Side-chain changes in a nanobody against a helix-turn-helix regulator

The target is a helix-turn-helix transcriptional regulator from Cyanophyceae: MVGITRRPLNDKEKRLSRLCQNLRGEHSQVWLAGKVGVHPSTVSFWESGMSSPKQENLEKLARFMGCDLEVLEKHLEFGTDLPKLSALELPIEQLLEVVRSRSTSERVLVAQAALEGIEV

The starting binder is a 115-residue nanobody: QVQLQESGGGLVQPGGSLRLSCAASGSNVFPIQMGWYRQPPGKQREWVATIYANGDLYYADSVKGRFAISRDNAKNTVYLQMNDLKPEDTAVYYCNARTAEDSSWGQGTQVTVSS

The predicted pose of the binder on its target:
């Protein structure tokens, strides 16, 4: 590590770092930054925990990955698996785990959306 | 984690074609990218081609125009169509899948291009 000693990465920072490394594979950080459409140094900062991605940049990352922004945010915050692009194919057990890991207010929103349009 | 099984290798004459397959199984975990690597005799493993979940495709310069990577999401399978094969394409070909947190490798399939 070049420069000043830094604190250990927290779980969100670790997940972002691993995600970027696995996403770029053998390609450089600058290469990935170019594909995502962010500044050349941004991937390096994400991988080292020097900066947290702003929503604009998370949207660009999600677009490159081919997943919804909400799915990416949940992965980074809670460690939930990235499902296949079709949410209809997500196993119910995995969906329930995602919901259980959210805050109470978020769980209420999910429940409201799930009941929308259901006739009893 | 994701388990990978390659198939389709074999012996072929120069100028010939082969199609490699890599079937992914095991976890619900979504590969954010999948690719092919090869290890020529006596050399280190080298990258060949990658397909991303968004559909983007990338190739090493040595195979551009001759190899094509593709994916069948319904079968969880990635393919490498290899055309105009040359003796220097002789290698063990490995499938690789990367998730958000992990990387997995297949056992490899031998491709031999010899007259």
């Amino acid at each position: 590590m070049v420069g000043i000693t830094r604190r250990p990465l927290n779980d969100k920072e670790k997940r972002l770092s691993r995600l970027c490394q696995n996403l770029r594979g053998e390609h450089s950080q600058v290469w990935l930054a170019g594909k995502v459409g962010v500044h050349p140094s941004t991937v390096s900062f994400w991988e080292s925990g020097m900066s947290s991605p702003k929503q604009e940049n998370l949207e660009k990352l999600a677009r490159f990955m081919g997943c919804d922004l909400e799915v990416l945010e949940k992965h980074l915050e809670f460690g939930t698996d990235l499902p296949k692009l079709s949410a209809l194919e997500l196993p119910i057990e995995q969906l329930l785990e995602v919901v259980r890991s959210r805050s109470t207010s978020e769980r209420v929103l999910v429940a409201q959306a799930a009941l929308e349009g259901i006739e009893v | 984690q994701v388990q990978l099984q390659e198939s389709g290798g074999g012996l072929v004459q120069p100028g010939g074609s082969l199609r490699l397959s890599c079937a992914a199984s095991g976890s619900n975990v979504f590969p954010i990218q999948m690719g092919w690597y090869r290890q020529p005799p006596g050399k280190q493993r080298e990258w060949v081609a990658t397909i991303y979940a968004n559909g983007d495709l990338y190739y090493a310069d040595s195979v551009k125009g001759r190899f094509a990577i593709s994916r069948d999401n319904a079968k969880n399978t990635v393919y490498l169509q290899m055309n105009d094969l040359k003796p220097e394409d002789t290698a063990v070909y490995y499938c690789n899948a990367r998730t958000a947190e992990d990387s997995s490798w297949g056992q490899g399939t031998q491709v031999t291009v010899s007259s």

Residues are numbered sequentially along each chain, without an antibody numbering scheme. At the site, the binder's CDR1 lies along the target loop from Asp81 to Lys84 and also reaches Asn22 and Leu23. CDR2 meets the target's helical residues Leu23, Trp31, Lys35 and Phe64, while CDR3 meets target Leu19, Asn22, Gly25, His75 and Leu82. The binder's framework covers target Glu26 and His27.

All structures and outcomes here are computed, and none has been checked by experiment. Each mutant is built on, and compared with, the current lead, which at first is the starting nanobody.

Predicted affinity for the p.Ile32Gln mutant goes down. Ile32, in CDR1, rests against target Asn22 and Leu23, and with glutamine the binder cannot be placed reliably. A polar amide is probably a poor substitute for a branched hydrocarbon beside a leucine. The change is dropped.

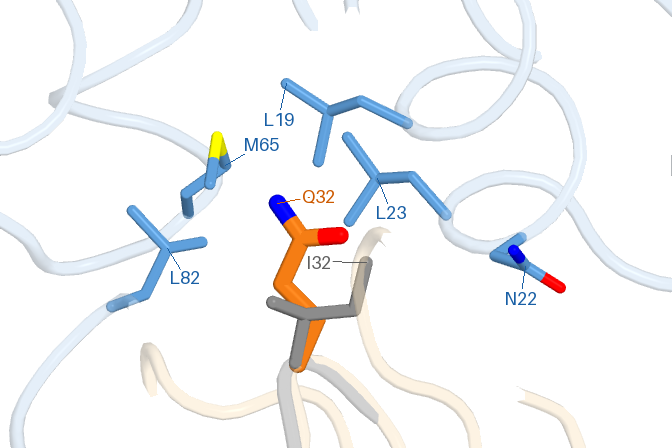
p.Ile32Gln overlaid on the earlier pose near target Asn22 and Leu23, with the old side chain gray, the new one orange and target residues blue. Each close-up shows one of several predicted models, with close polar atoms joined by dashes; the text goes by what most predictions agree on, which may be fewer bonds.

What p.Thr99Asn is expected to do is reduce binding. Thr99, in CDR3, only grazes target Asn22, yet the mutant has no dependable binding position. So faint a contact does not explain the loss, though threonine may help shape the loop. It stays.

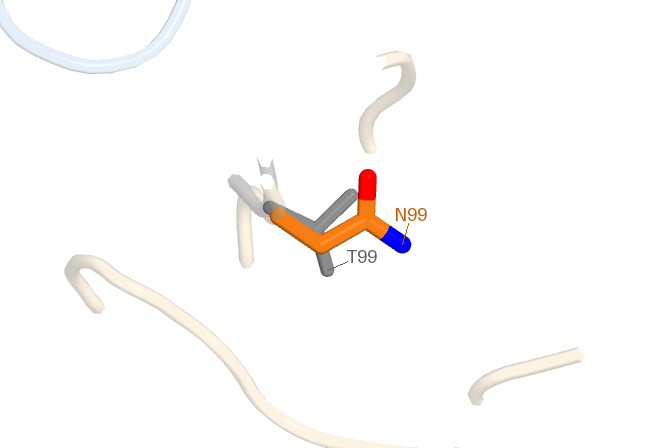
p.Thr99Asn, with no target residue close enough to be drawn.

The p.Tyr52Trp + p.Arg98Tyr mutant is predicted to be less able to bind the target. Tyr52, in CDR2, hydrogen-bonds to the backbone of target Leu23 and nestles among Leu23, Trp31 and Phe64. Arg98, in CDR3, lies across target Asn22 and Gly25. The mutant's placement is uncertain, and either bulky ring could be responsible, so neither is kept.

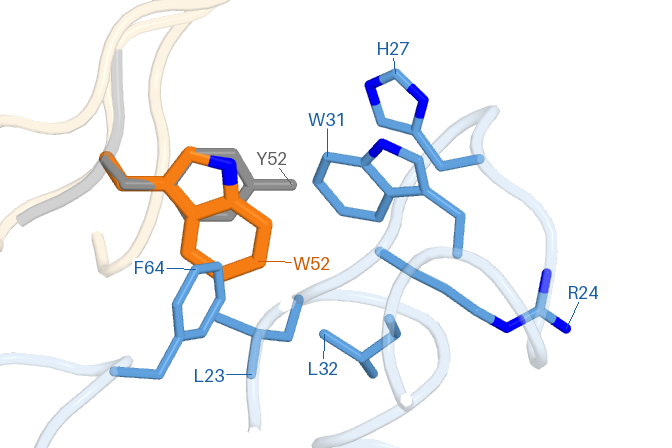
p.Tyr52Trp overlaid on the earlier pose, near target Leu23, Trp31 and Phe64.

For p.Asn28Asp + p.Val29Thr, the prediction flags little change in affinity. In CDR1, Asn28 has no lasting contact and Val29 leans on target Asp81. Both replacements preserve shape, which may be why they matter little, although the mutant's position is too uncertain to confirm this. The current lead stands.

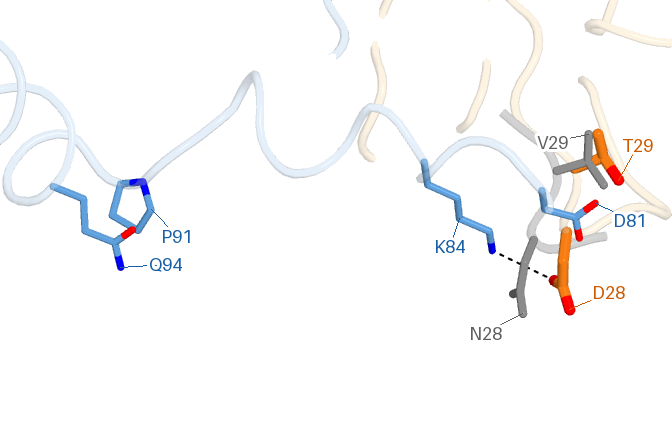
p.Asn28Asp + p.Val29Thr beside target Asp81 and Lys84.

Predicted affinity for p.Phe30Val + p.Tyr58Asp falls. Phe30, in CDR1, covers target Leu82, Pro83 and Lys84 and makes a main-chain hydrogen bond with Leu82. Tyr58, in CDR2, lies against target Trp31 and Lys35. No trustworthy complex emerges, plausibly because two broad aromatic surfaces give way to short side chains. Both changes are discarded.

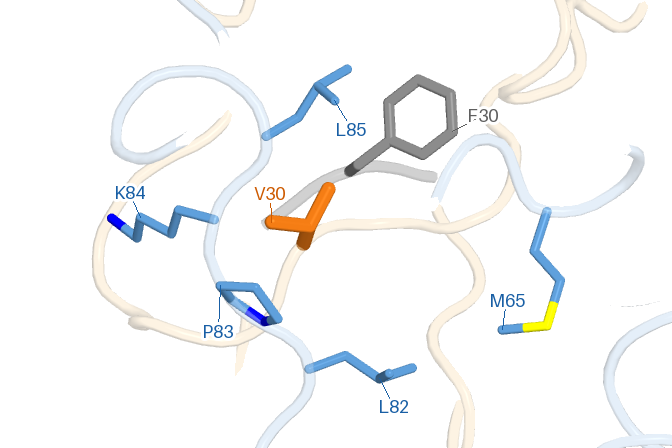
p.Phe30Val near target Leu82, Pro83 and Lys84.

What p.Asn54Phe + p.Ser103Tyr does in the model is weaken binding. Asn54, in CDR2, touches target Phe64 and hydrogen-bonds to its backbone, which a phenylalanine side chain cannot do. Ser103, in CDR3, merely brushes target Asn22. With the new geometry unresolved, the loss could reflect the missing bond or the added bulk. The pair is dropped.

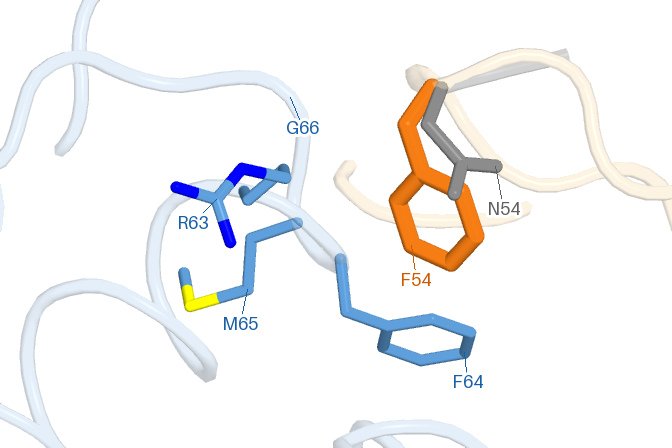
p.Asn54Phe overlaid on the earlier pose, near target Arg63 and Phe64.

The p.Tyr58Arg + p.Arg98Met mutant is expected to be less able to bind. Arginine at binder position 58 would put a positive charge beside target Lys35, while methionine at 98 keeps a long chain over target Asn22 and Gly25 but gives up charge. Either could hurt, and the mutant finds no convincing position. The current lead is retained.

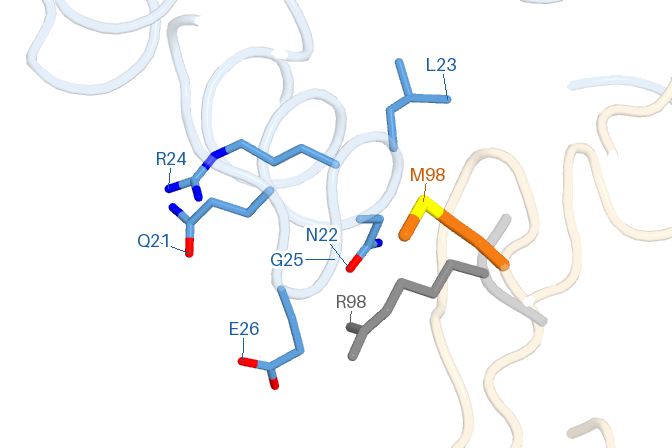
p.Arg98Met near target Asn22, Gly25 and Glu26.

For p.Arg98Tyr + p.Ser103Tyr, the prediction flags a loss of affinity. Both CDR3 positions border target Asn22, Arg98 closely and Ser103 only marginally. Two rigid rings may crowd this spot, but the complex is too uncertain to show it. Neither change is adopted.

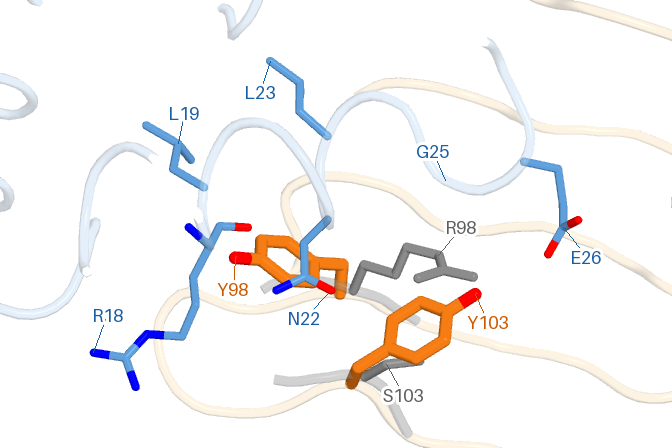
p.Arg98Tyr + p.Ser103Tyr overlaid on the earlier pose, near target Arg18, Asn22 and Glu26.

Predicted affinity for p.Tyr52Trp + p.Tyr58Phe goes down. Both CDR2 tyrosines contact target Trp31, and their replacements remain aromatic, yet the binder no longer docks reliably. Aromatic character alone seems insufficient, with ring size or a hydroxyl also counting. Both tyrosines stay.

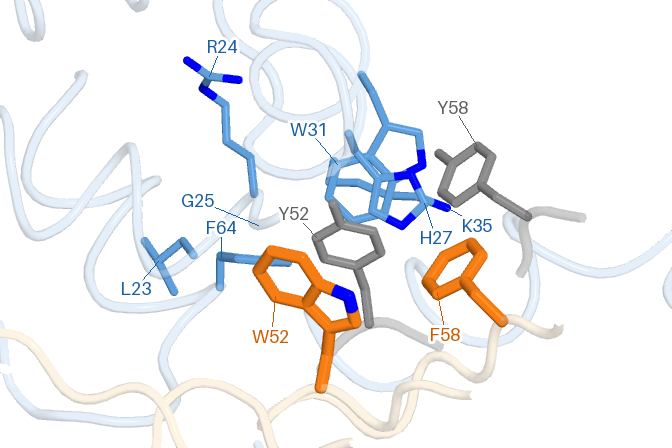
p.Tyr52Trp + p.Tyr58Phe near target Leu23, Trp31, Lys35 and Phe64.

What p.Phe30Met + p.Glu101Asp is predicted to do is boost binding. Met30 keeps the main-chain bond to target Leu82 and the contacts with Leu82 and Lys84, though not Pro83. In CDR3, Glu101 lay against target His75, whereas the shorter Asp101 forms a salt bridge with target Arg18. The binder's Arg98 also gains a salt bridge, to target Glu26. Better charge pairing is a plausible cause, but the credit cannot be divided between the changes. This mutant becomes the current lead.

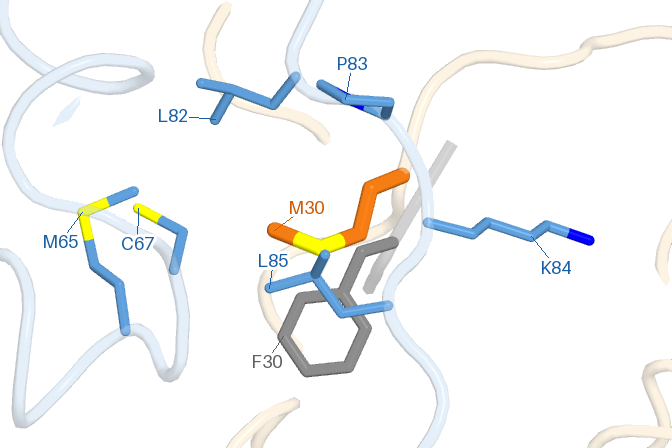
p.Phe30Met near target Cys67, Leu82 and Lys84.

The p.Tyr58Phe + p.Ser103Ala mutant is predicted to be much less able to bind. Each change removes just a hydroxyl, one from the ring against target Trp31 and Lys35, the other at the fringe of target Asn22. The binder's position becomes uncertain, and the old contacts do not readily explain so large an effect. The pair is set aside.

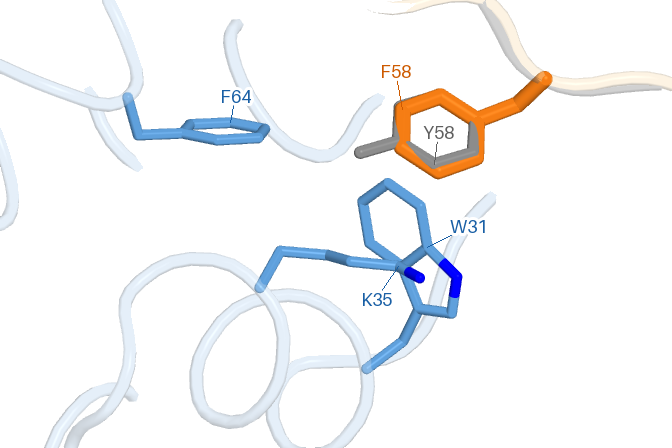
p.Tyr58Phe overlaid on the earlier pose, near target Trp31, Lys35 and Phe64.

For p.Asp56Glu + p.Asp102Arg, the prediction flags a gain in affinity. In CDR2, Asp56 skims target Phe64, and the longer Glu56 also just reaches target Lys35, a suitable partner for an acid. Position 102, in CDR3, only grazes target Asn22 before and after. Elsewhere, the binder's Tyr58 gains a hydrogen bond to Lys35, while Asp101 loses its bridge to target Arg18. A better fit around Lys35 may account for the gain, though neither change is tested alone. Both enter the current lead.

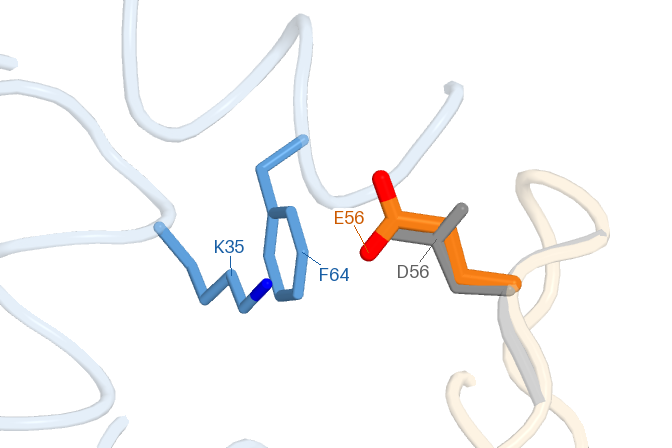
p.Asp56Glu near target Lys35 and Phe64, with the old binder laid onto the new pose.

Predicted affinity for p.Met30Tyr drops. In the current lead, Met30 sits among target Cys67, Leu82 and Lys84 and holds the main-chain bond to Leu82. Tyrosine retains only the Lys84 contact, and a main-chain bond between binder Asn28 and target Lys84 also disappears. Since phenylalanine kept the Leu82 bond, the extra hydroxyl may be what unseats CDR1. Met30 stays.

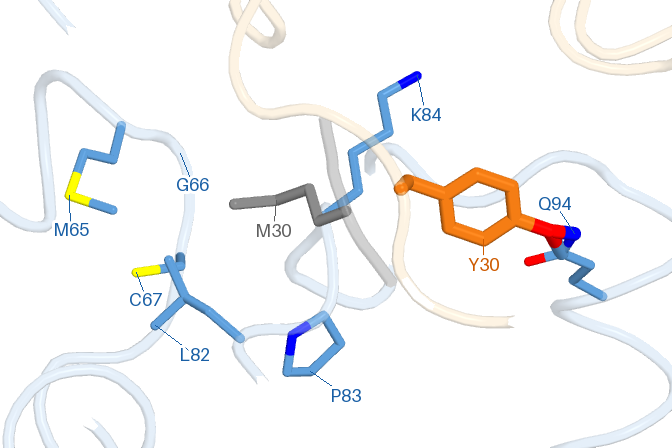
p.Met30Tyr near target Cys67, Leu82 and Lys84.

What p.Arg98Tyr is expected to do is reduce binding sharply. Arg98 now both covers target Asn22 and Gly25 and pairs with Glu26. Tyrosine cannot form that salt bridge, and the mutant has no credible placement. This single change suggests that the site wants arginine's reach and charge, consistent with the earlier tyrosine and methionine mutants. Arg98 is kept.

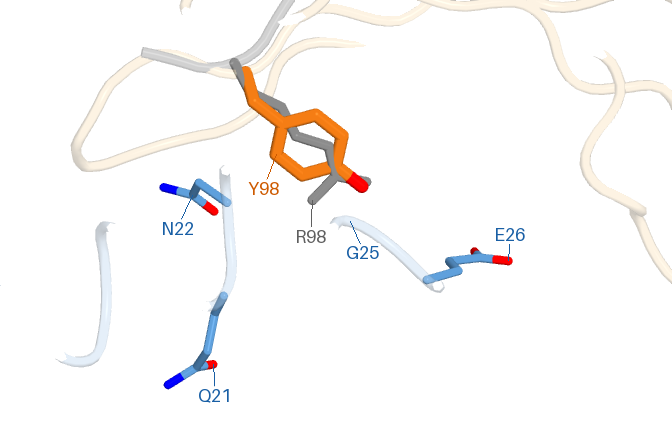
p.Arg98Tyr near target Asn22, Gly25 and Glu26.

The p.Ser27Val + p.Tyr58Phe mutant is modelled as less able to bind. The binder's Ser27, in CDR1, lightly touches target Lys84, while valine makes no lasting contact, and the neighboring Asn28 loses its main-chain bond to Lys84. Phe58 still lies against target Trp31 and Lys35 but loses the hydrogen bond to Lys35 and the contact with target His27. Either set of losses could explain the result, and both changes are dropped.

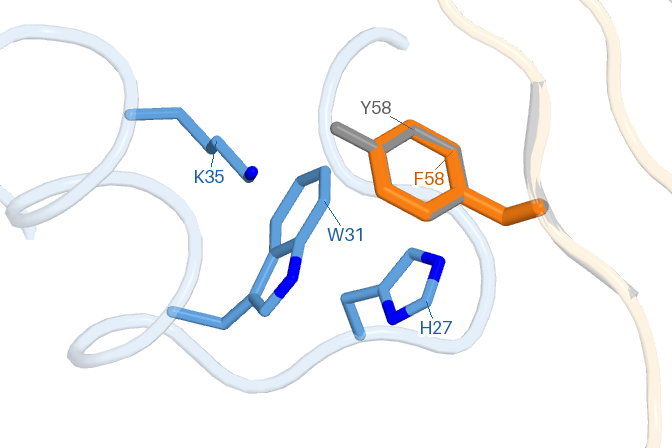
p.Tyr58Phe near target His27, Trp31 and Lys35, with the old binder laid onto the new pose.

For p.Asn28Ile + p.Arg98Gln, the prediction flags a large loss of affinity. Asn28 bonds to target Lys84 through its main chain, which isoleucine could in principle still do. Glutamine at 98 is polar but neutral, so it cannot replace the salt bridge to target Glu26. That is a likely contributor, although the mutant's placement is unresolved and Ile28 may share the cost. The current lead stands.

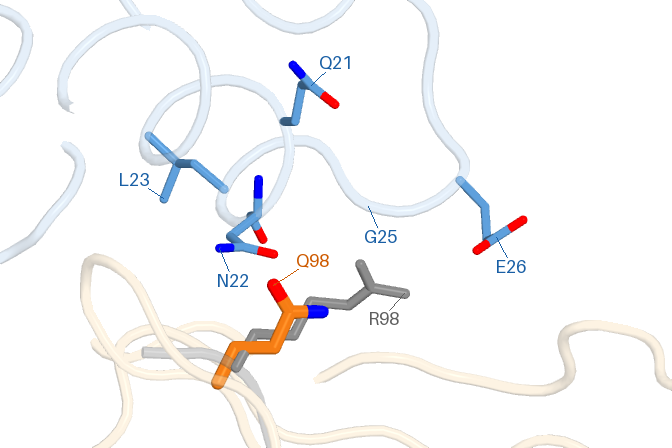
p.Arg98Gln overlaid on the earlier pose, near target Asn22, Gly25 and Glu26.

Predicted affinity for p.Tyr52Phe + p.Glu56Ile falls steeply. Phenylalanine lacks the hydroxyl with which Tyr52 bonds to the backbone of target Leu23, and isoleucine removes the acid near target Lys35. No reliable complex results. Tryptophan at 52 also lacked that hydroxyl, which hints at its value, but position 52 never changes alone. Neither change is kept.

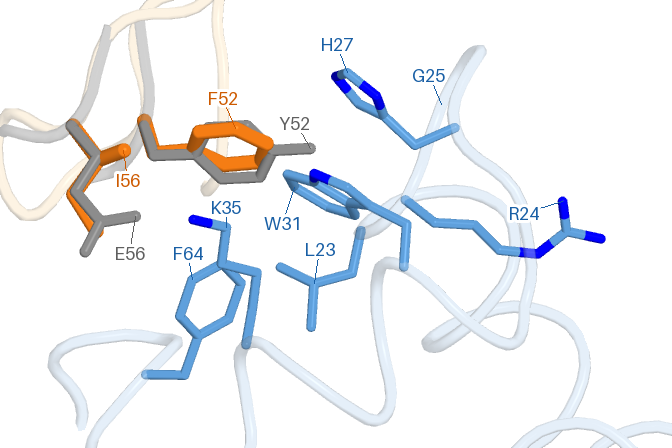
p.Tyr52Phe + p.Glu56Ile overlaid on the earlier pose, near target Leu23, Trp31, Lys35 and Phe64.

What p.Pro31Ile does in the model is boost binding greatly. The binder's Pro31, in CDR1, only brushes target Lys84, and isoleucine has no lasting target contact, so direct contacts do not explain the gain. Removing proline's backbone constraint may let CDR1 settle better against the target. The change is carried forward.

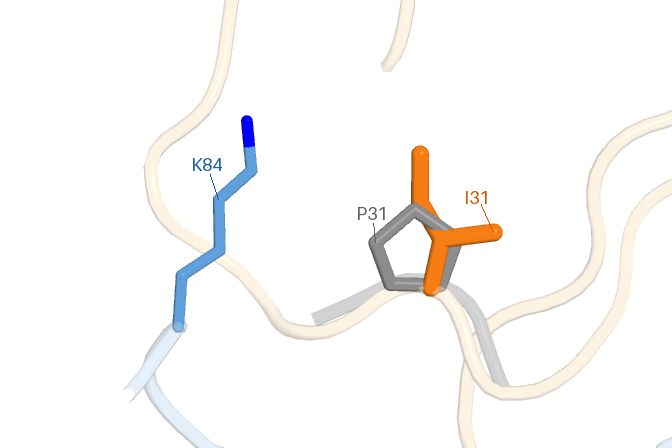
p.Pro31Ile beside target Lys84.

The best design overall carries p.Phe30Met + p.Pro31Ile + p.Asp56Glu + p.Glu101Asp + p.Asp102Arg. It is predicted to bind far better than the starting nanobody, and its interface is modelled with confidence. Its sequence is: QVQLQESGGGLVQPGGSLRLSCAASGSNVMIIQMGWYRQPPGKQREWVATIYANGELYYADSVKGRFAISRDNAKNTVYLQMNDLKPEDTAVYYCNARTADRSSWGQGTQVTVSS

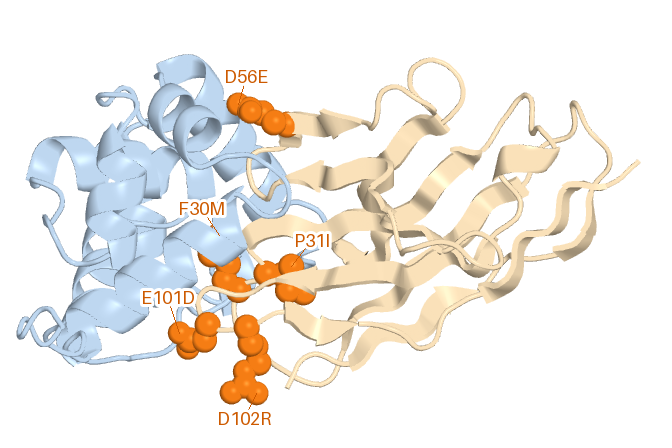
The whole final complex, with the target pale blue, the binder pale orange and side chains that differ from the start as orange spheres.

For this target, the predictions favor a nonpolar center with hydrogen bonds and paired charges around it. In CDR1, they favor Ile32 against target Asn22 and Leu23, a nonpolar Met30 against target Gly66, Cys67 and Leu82, and isoleucine over proline at binder position 31. The main chain of binder residues 27, 28 and 30 bonds to target Lys84 and Leu82.

In CDR2, they favor tyrosines at 52 and 58, whose rings meet target His27 and Trp31 and whose hydroxyls can bond to the Leu23 and Arg24 backbone and to Lys35. Binder Asn54 remains against target Phe64. In CDR3, Thr99 is preferred to asparagine, and Ala100 bonds through its main chain to target Leu19 and Asn22. The final model pairs binder Arg98 with target Glu26, binder Glu56 with target Lys35, and binder Asp101 once more with target Arg18.

The clearest things to avoid in the binder are glutamine at 32, asparagine at 99 and tyrosine at 30 or 98. The predictions also disfavor other replacements of Arg98 and any tried at Tyr52, Asn54, Tyr58 or Ser103, though that evidence comes only from paired changes.